# Mutating a nanobody against a Bacteroidota BLUF domain

The starting design was a 118-residue nanobody set against a BLUF domain-containing protein from Bacteroidota. All structures and binding outcomes here were predicted by computation, not measured.

Target: MYELIYRSVAKDDLNADDIEKILETARNFNFQNEITGCLLFHNNEFIQILEGEKHKLLELYDSIKKDKRHRNVMLLAEAEKQDRVFPNWS

Starting nanobody: QVQLQESGGGLVQAGGSLRLSCAASGSVSSIVWMGWYRQAPGKEREFVAAIILGGTTIYADSVKGRFTISRDNAKNTVYLQMNSLKPEDTAVYYCAVALKENRLYPYWGQGTQVTVSS

Modelled complex:
Amino acid sequence: MYELIYRSVAKDDLNADDIEKILETARNFNFQNEITGCLLFHNNEFIQILEGEKHKLLELYDSIKKDKRHRNVMLLAEAEKQDRVFPNWS
Amino acid sequence: QVQLQESGGGLVQAGGSLRLSCAASGSVSSIVWMGWYRQAPGKEREFVAAIILGGTTIYADSVKGRFTISRDNAKNTVYLQMNSLKPEDTAVYYCAVALKENRLYPYWGQGTQVTVSS
Repeated sequence: MYELIYRSVAKDDLNADDIEKILETARNFNFQNEITGCLLFHNNEFIQILEGEKHKLLELYDSIKKDKRHRNVMLLAEAEKQDRVFPNWS
Repeated sequence: QVQLQESGGGLVQAGGSLRLSCAASGSVSSIVWMGWYRQAPGKEREFVAAIILGGTTIYADSVKGRFTISRDNAKNTVYLQMNSLKPEDTAVYYCAVALKENRLYPYWGQGTQVTVSS
């Protein structure tokens, strides 16, 4: 089990509906790949916690870095761990 | 719902230390994330540090090596140990929590003033 935490700055023109659409897309991909976690949004900044299989998380993180809906993606933490903390994505 | 109570702010000289506390009550079993943000006068509220469910800690670059976040699970209290304080650390420090049912937007404490004089 692997854990990856990053932060980023949202694109300047994102609104609440845009944020909800991001969550919907993330839920579908994460469910299919057994990825769980938490997404926080405040003051135009995302902080996201991801849990799952290491290779899948790193692949997802590469896609996240290329996503045009945010910028300045910065890795905050990554580590191996025994158990999930977020058993379901919600 | 959760209620947050912050304490430990004050006035300190540069190079000094302070320890902030934030005690959570109410629906504390729903808390997945506890942390601190700060807001200096005329600036946006910015991330400082957090501890997530499971114990992982994260820090803003500006405070790494100087600040330490920890949690007392029995008391549902998060602490921010602030060492080697600088005048630019002067801000109102806000406790923030995320609940599993509303993880997108954190709940906020009332804030505690930290003033670092040169």

Numbering runs sequentially along each chain, without an antibody scheme. The binder lay across the target's strands, with Trp33 of CDR1 on target Leu40 and CDR2 covering target Glu3, Ile5, Ile49 and Leu76. CDR3 ran along target Gly37 to Phe41, while framework residues gathered around target His42. This design served as the first lead.

## Thr56→Asp

Binder Thr56, in CDR2, touched and hydrogen-bonded to target Glu3. When Asp was put in its place, predicted affinity fell sharply. No reliable pose emerged, plausibly because a hydroxyl partner for Glu3 had become a repelling negative charge.

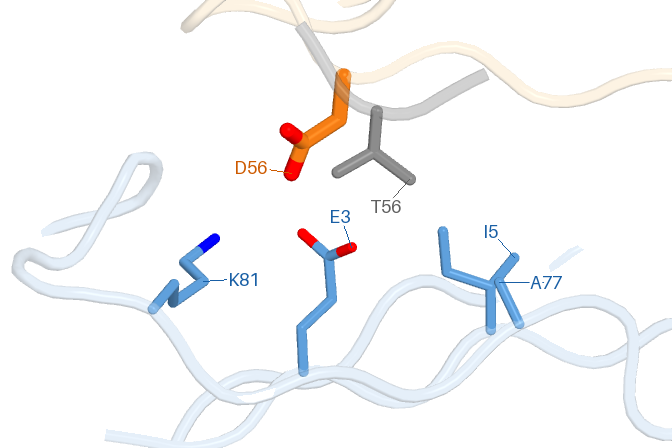
Thr56→Asp, with the old side chain gray, the new one orange, and target Glu3, Ile5, Ala77 and Lys81 blue. Dashes in these pictures mark polar contacts in a single prediction; the text counts only contacts that most of the models share.

## Ile58→Thr

Binder Ile58, also in CDR2, rested on target Ile5 and Leu76. The predicted outcome for Ile58→Thr was a loss of affinity. The complex could not be modelled with confidence, but a smaller, polar side chain probably covered this hydrophobic patch poorly.

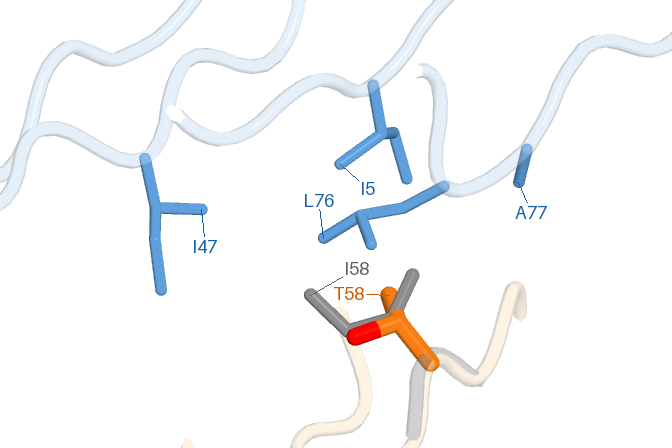
Ile58→Thr near target Ile5, Ile47 and Leu76.

## Pro106→Arg

Pro106 in CDR3 only grazed target Phe41. The binder was modified through Pro106→Arg, and its computed affinity held steady.

Arg106 reached target His42 and binder Trp33 picked up target Ile47. However, binder Glu44 left target Asn43, and binder Leu104 lost its backbone hydrogen bond to Phe41. These changes may have cancelled out, and proline was kept.

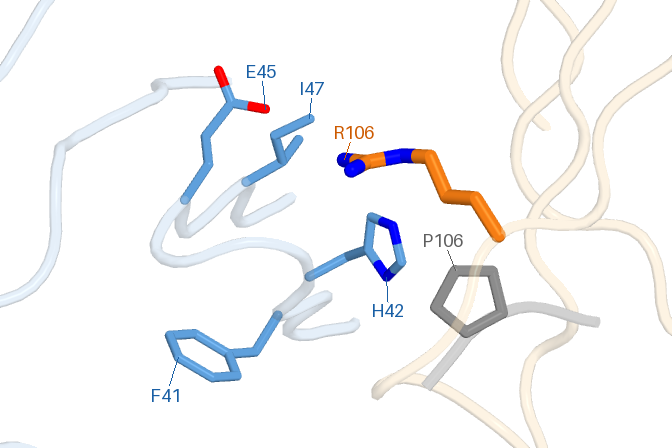
Pro106→Arg beside target Phe41 and His42.

## Met34→Arg/Lys100→Arg

Binder Met34 in CDR1 had no lasting target contact, and Lys100 in CDR3 merely brushed target Ser90. The double arginine mutation was annotated as affinity-neutral in the prediction. Neither arginine engaged the target consistently, and the pair was not adopted.

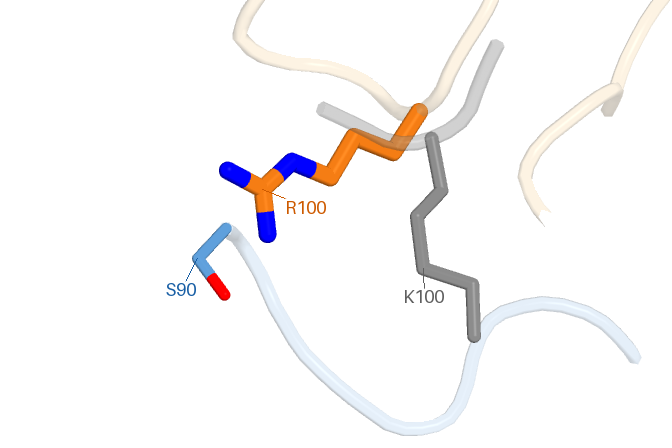
Lys100→Arg with target Ser90.

## Leu104→Phe/Tyr105→Phe

In CDR3, Leu104 sat against target Ile19, Leu39 and Phe41, while Tyr105 skimmed Phe41. According to the structural model, phenylalanine at both positions left binding essentially unaffected.

Phe104 kept leucine's contacts, including the backbone bond, and added target Leu23. Phe105 stayed peripheral, and binder Ile52 gained target Ile5. The site apparently had room for a ring without rewarding it, so the current lead stood.

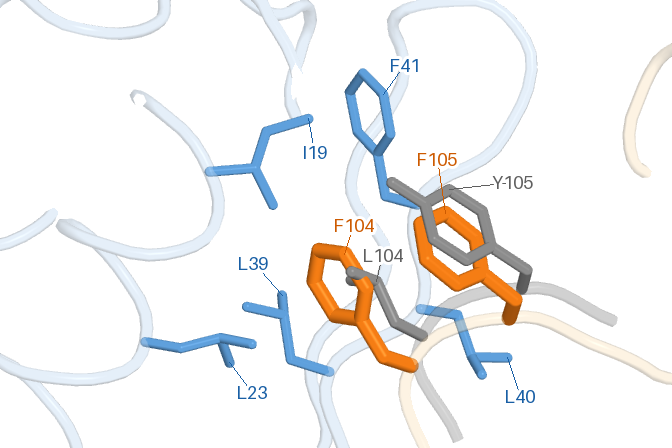
Leu104→Phe/Tyr105→Phe among target Ile19, Leu23, Leu39 and Phe41.

## Ile52→Leu/Leu104→Tyr

This variant altered CDR2's Ile52, which touched target Ile49, along with binder Leu104 on target Ile19, Leu39 and Phe41. When both mutations went in, expected affinity fell. There was no dependable pose, and this variant alone could not show which mutation was responsible.

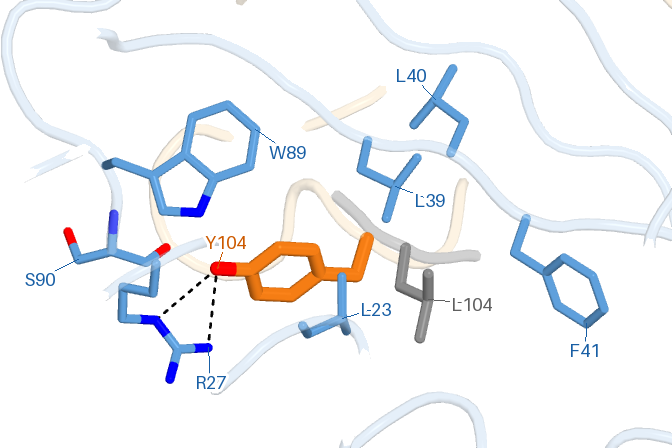
Leu104→Tyr, one of the paired mutations, near target Leu23, Arg27 and Trp89.

## Leu104→Tyr

Binder Leu104, lying between the target's helix and strand, was next mutated alone. The predicted outcome for tyrosine was no real change in affinity.

Tyr104 packed against target Leu23, Arg27, Leu39 and Trp89, hydrogen-bonded to Arg27 and kept the backbone bond to Phe41. It gave up packing on Ile19 and Phe41, seemingly an even trade, and was not carried forward.

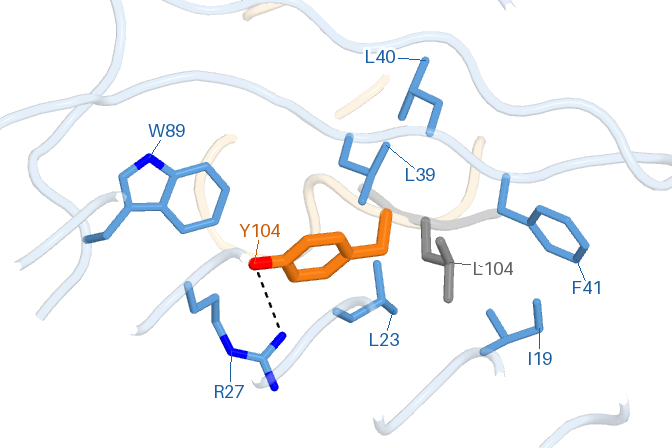
Leu104→Tyr with target Ile19, Leu23, Arg27 and Trp89.

## Ile52→Leu

The other half of that pair concerned binder Ile52, on target Ile49. With the binder modified through Ile52→Leu alone, modelled affinity fell.

Again no convincing pose appeared, which pointed to this mutation as the source of the pair's loss. Leucine matches isoleucine in size but branches farther from the backbone, so shape probably mattered here.

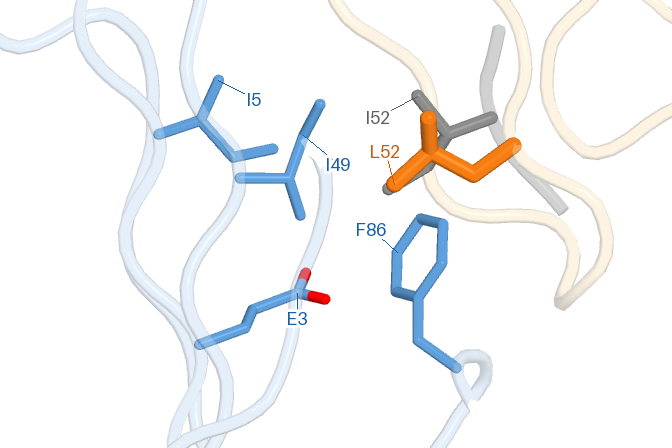
Ile52→Leu near target Ile5, Ile49 and Phe86.

## Trp33→Phe/Leu104→His

Binder Trp33 leaned on target Leu40, and binder Leu104 on target Ile19, Leu39 and Phe41. The computed annotation for this pair was affinity-enhancing, and the variant became the current lead.

Phe33 touched both Leu40 and Ile47 of the target. His104 met target Leu23 and hydrogen-bonded to the backbones of Leu39 and Ser90. Binder Leu53 gained target Phe86, while framework Tyr37 and Glu44 lost their contacts with target His42 and Asn43. The smaller ring at 33 may have fitted the strands better, and histidine could satisfy backbone polar groups, but neither mutation was tested alone.

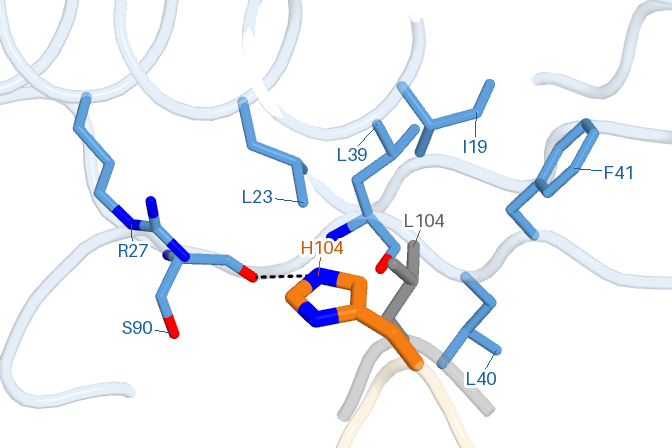
Leu104→His among target Leu23, Leu39, Phe41 and Ser90.

## Thr56→Asn/His104→Phe

In the current lead, Thr56 bonded to target Glu3 and touched Ile5, while His104 bonded to the target backbone at Leu39 and Ser90. When Asn and Phe were put in, predicted affinity dropped steeply.

No trustworthy pose remained. Phenylalanine cannot make histidine's side-chain hydrogen bonds, and asparagine lacks threonine's methyl group and geometry, so either or both could have contributed.

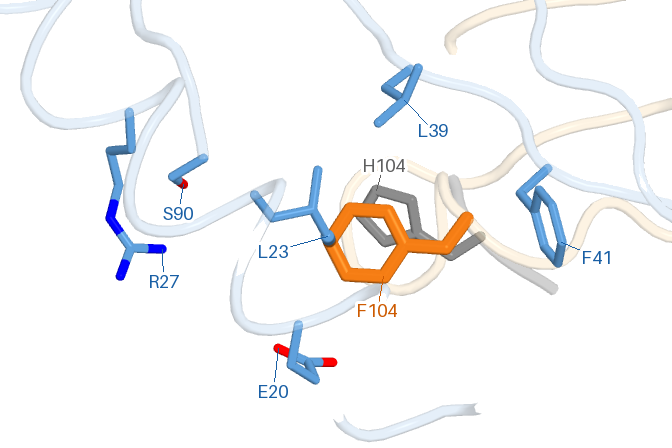
His104→Phe near target Leu23, Arg27, Leu39 and Ser90.

## Arg103→Ser

Binder Arg103 in CDR3 lay on target Cys38 and hydrogen-bonded to Ser90 and the Gly37 backbone. The predicted outcome for serine was about the same affinity.

Ser103 still touched Cys38 and bonded to the backbone of target Leu39, while binder His104 lost its own bond there and binder Asp61 left target Met74. The long, charged side chain seemed dispensable in this setting, though the current lead retained it.

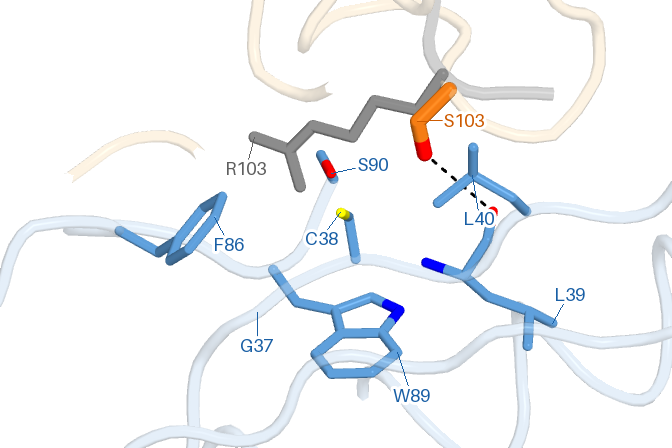
Arg103→Ser beside target Gly37, Cys38, Leu39 and Ser90.

## Leu53→Met/Ile58→Leu

In CDR2, Leu53 covered target loop residues Val85 and Phe86, and Ile58 covered target Ile5 and Leu76. The binder was modified at both positions, and its computed affinity fell. It could not be placed with confidence. Both replacements were hydrophobic, suggesting a shape mismatch at one or both sites.

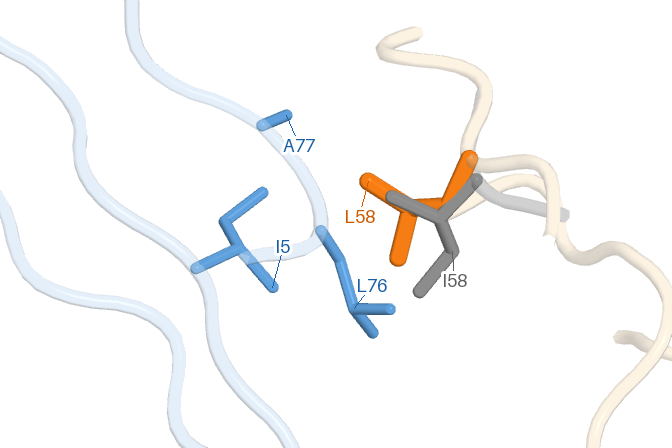
Ile58→Leu with target Ile5, Leu76 and Ala77.

## Met34→Arg

Binder Met34 still made no persistent contact with the target. Its mutation to arginine was annotated as strongly affinity-enhancing in the prediction, and this variant became the current lead.

Arg34 made no steady contact either, but its neighbours' contacts shifted. Binder Val32 gained target Pro87, Phe33 exchanged target Ile47 for Ile49, and Tyr37 regained target His42, while Asp61 lost target Met74. An indirect effect on how CDR1 sat is possible, though the contacts do not explain the size of the gain. The earlier pairing with Lys100→Arg had been neutral, so the benefit may have required Phe33, His104 or the retained Lys100.

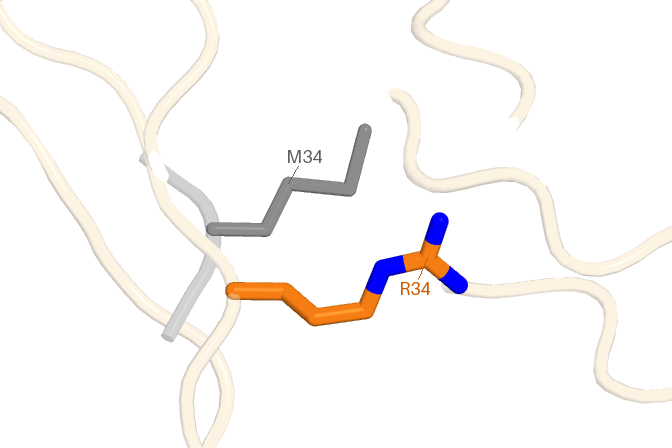
Met34→Arg, with no target residue near enough to draw.

## Phe33→Leu

Binder Phe33 now bridged target Leu40 and Ile49. According to the structural model, Phe33→Leu decreased binding.

Leu33 reached only Leu40. Binder Ile52 also lost target Ile5, and binder Tyr105 lost target Phe41. Leucine was probably too small to span the two strands.

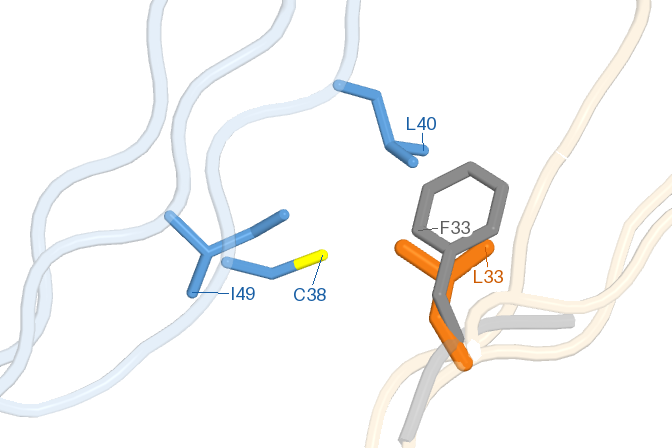
Phe33→Leu near target Cys38, Leu40 and Ile49.

## Phe33→Pro

The same binder ring, over target Leu40 and Ile49, was exchanged for proline. When this mutation went in, expected affinity fell a long way. No credible pose was found. Proline removed the aromatic surface and may also have distorted the CDR1 backbone.

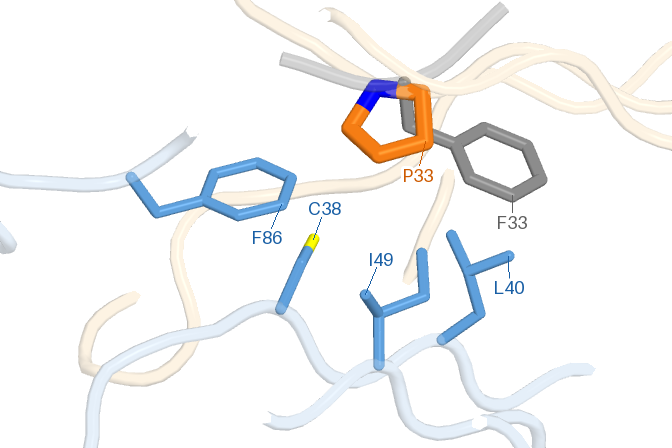
Phe33→Pro with target Leu40, Ile49 and Phe86.

## His104→Tyr

In the current lead, His104 touched target Leu23 and Trp89, hydrogen-bonded to Arg27 and the Leu39 backbone, and paired backbone to backbone with Phe41. The predicted outcome for tyrosine was a large loss of affinity.

Tyr104 preserved most of these contacts but lacked the bond to Leu39. That bond may have mattered here, yet it had vanished without cost when Ser103 supplied another, so it is only a tentative explanation. Tyrosine had matched leucine in the starting design, but could not match histidine in this one.

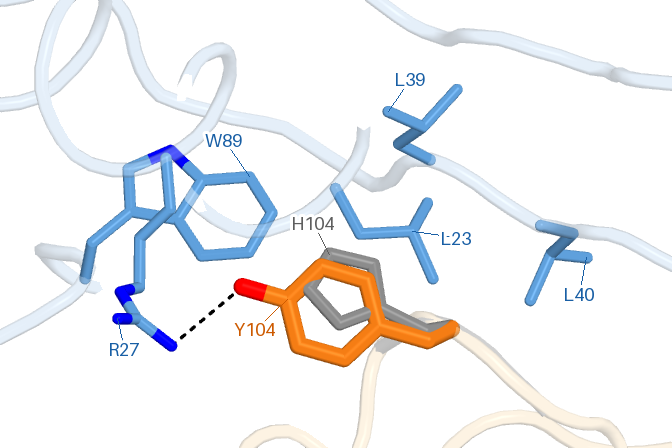
His104→Tyr among target Leu23, Arg27, Leu39 and Trp89.

## Trp33→Phe/Met34→Arg/Leu104→His

The best design carried these three mutations. It had a confidently modelled interface and was predicted to bind far better than the starting nanobody.

Final nanobody: QVQLQESGGGLVQAGGSLRLSCAASGSVSSIVFRGWYRQAPGKEREFVAAIILGGTTIYADSVKGRFTISRDNAKNTVYLQMNSLKPEDTAVYYCAVALKENRHYPYWGQGTQVTVSS

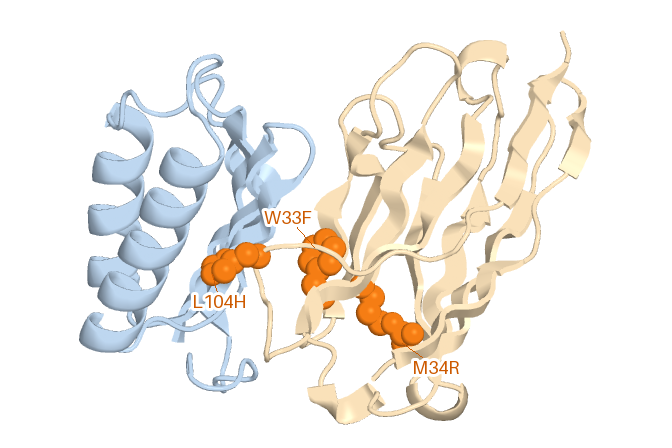
The whole final complex, with the target pale blue, the binder pale orange and the mutated side chains as orange spheres.

## What this target wants from a binder

The predictions favored closely fitted hydrophobic side chains over the target's strands: binder Phe33 on Leu40 and Ile49, Ile52 on Ile5 and Ile49, and Ile58 on Ile5 and Leu76. Around these, binder Val32 and Leu53 covered the target's Phe86 loop, and framework Tyr37, Arg45 and Trp108 surrounded target His42.

At the polar edges, they favored a small hydroxyl at binder position 56 facing target Glu3, and histidine at 104, which combined packing with hydrogen bonds to Arg27 and the target backbone. Arg34 helped alongside Phe33 and His104, apparently indirectly. Binder positions 103, 105 and 106 tolerated the replacements tried.

The predictions argued against a negative charge at 56, leucine at 52, a small polar residue at 58, leucine or proline at 33, and exchanging His104 for a larger aromatic ring.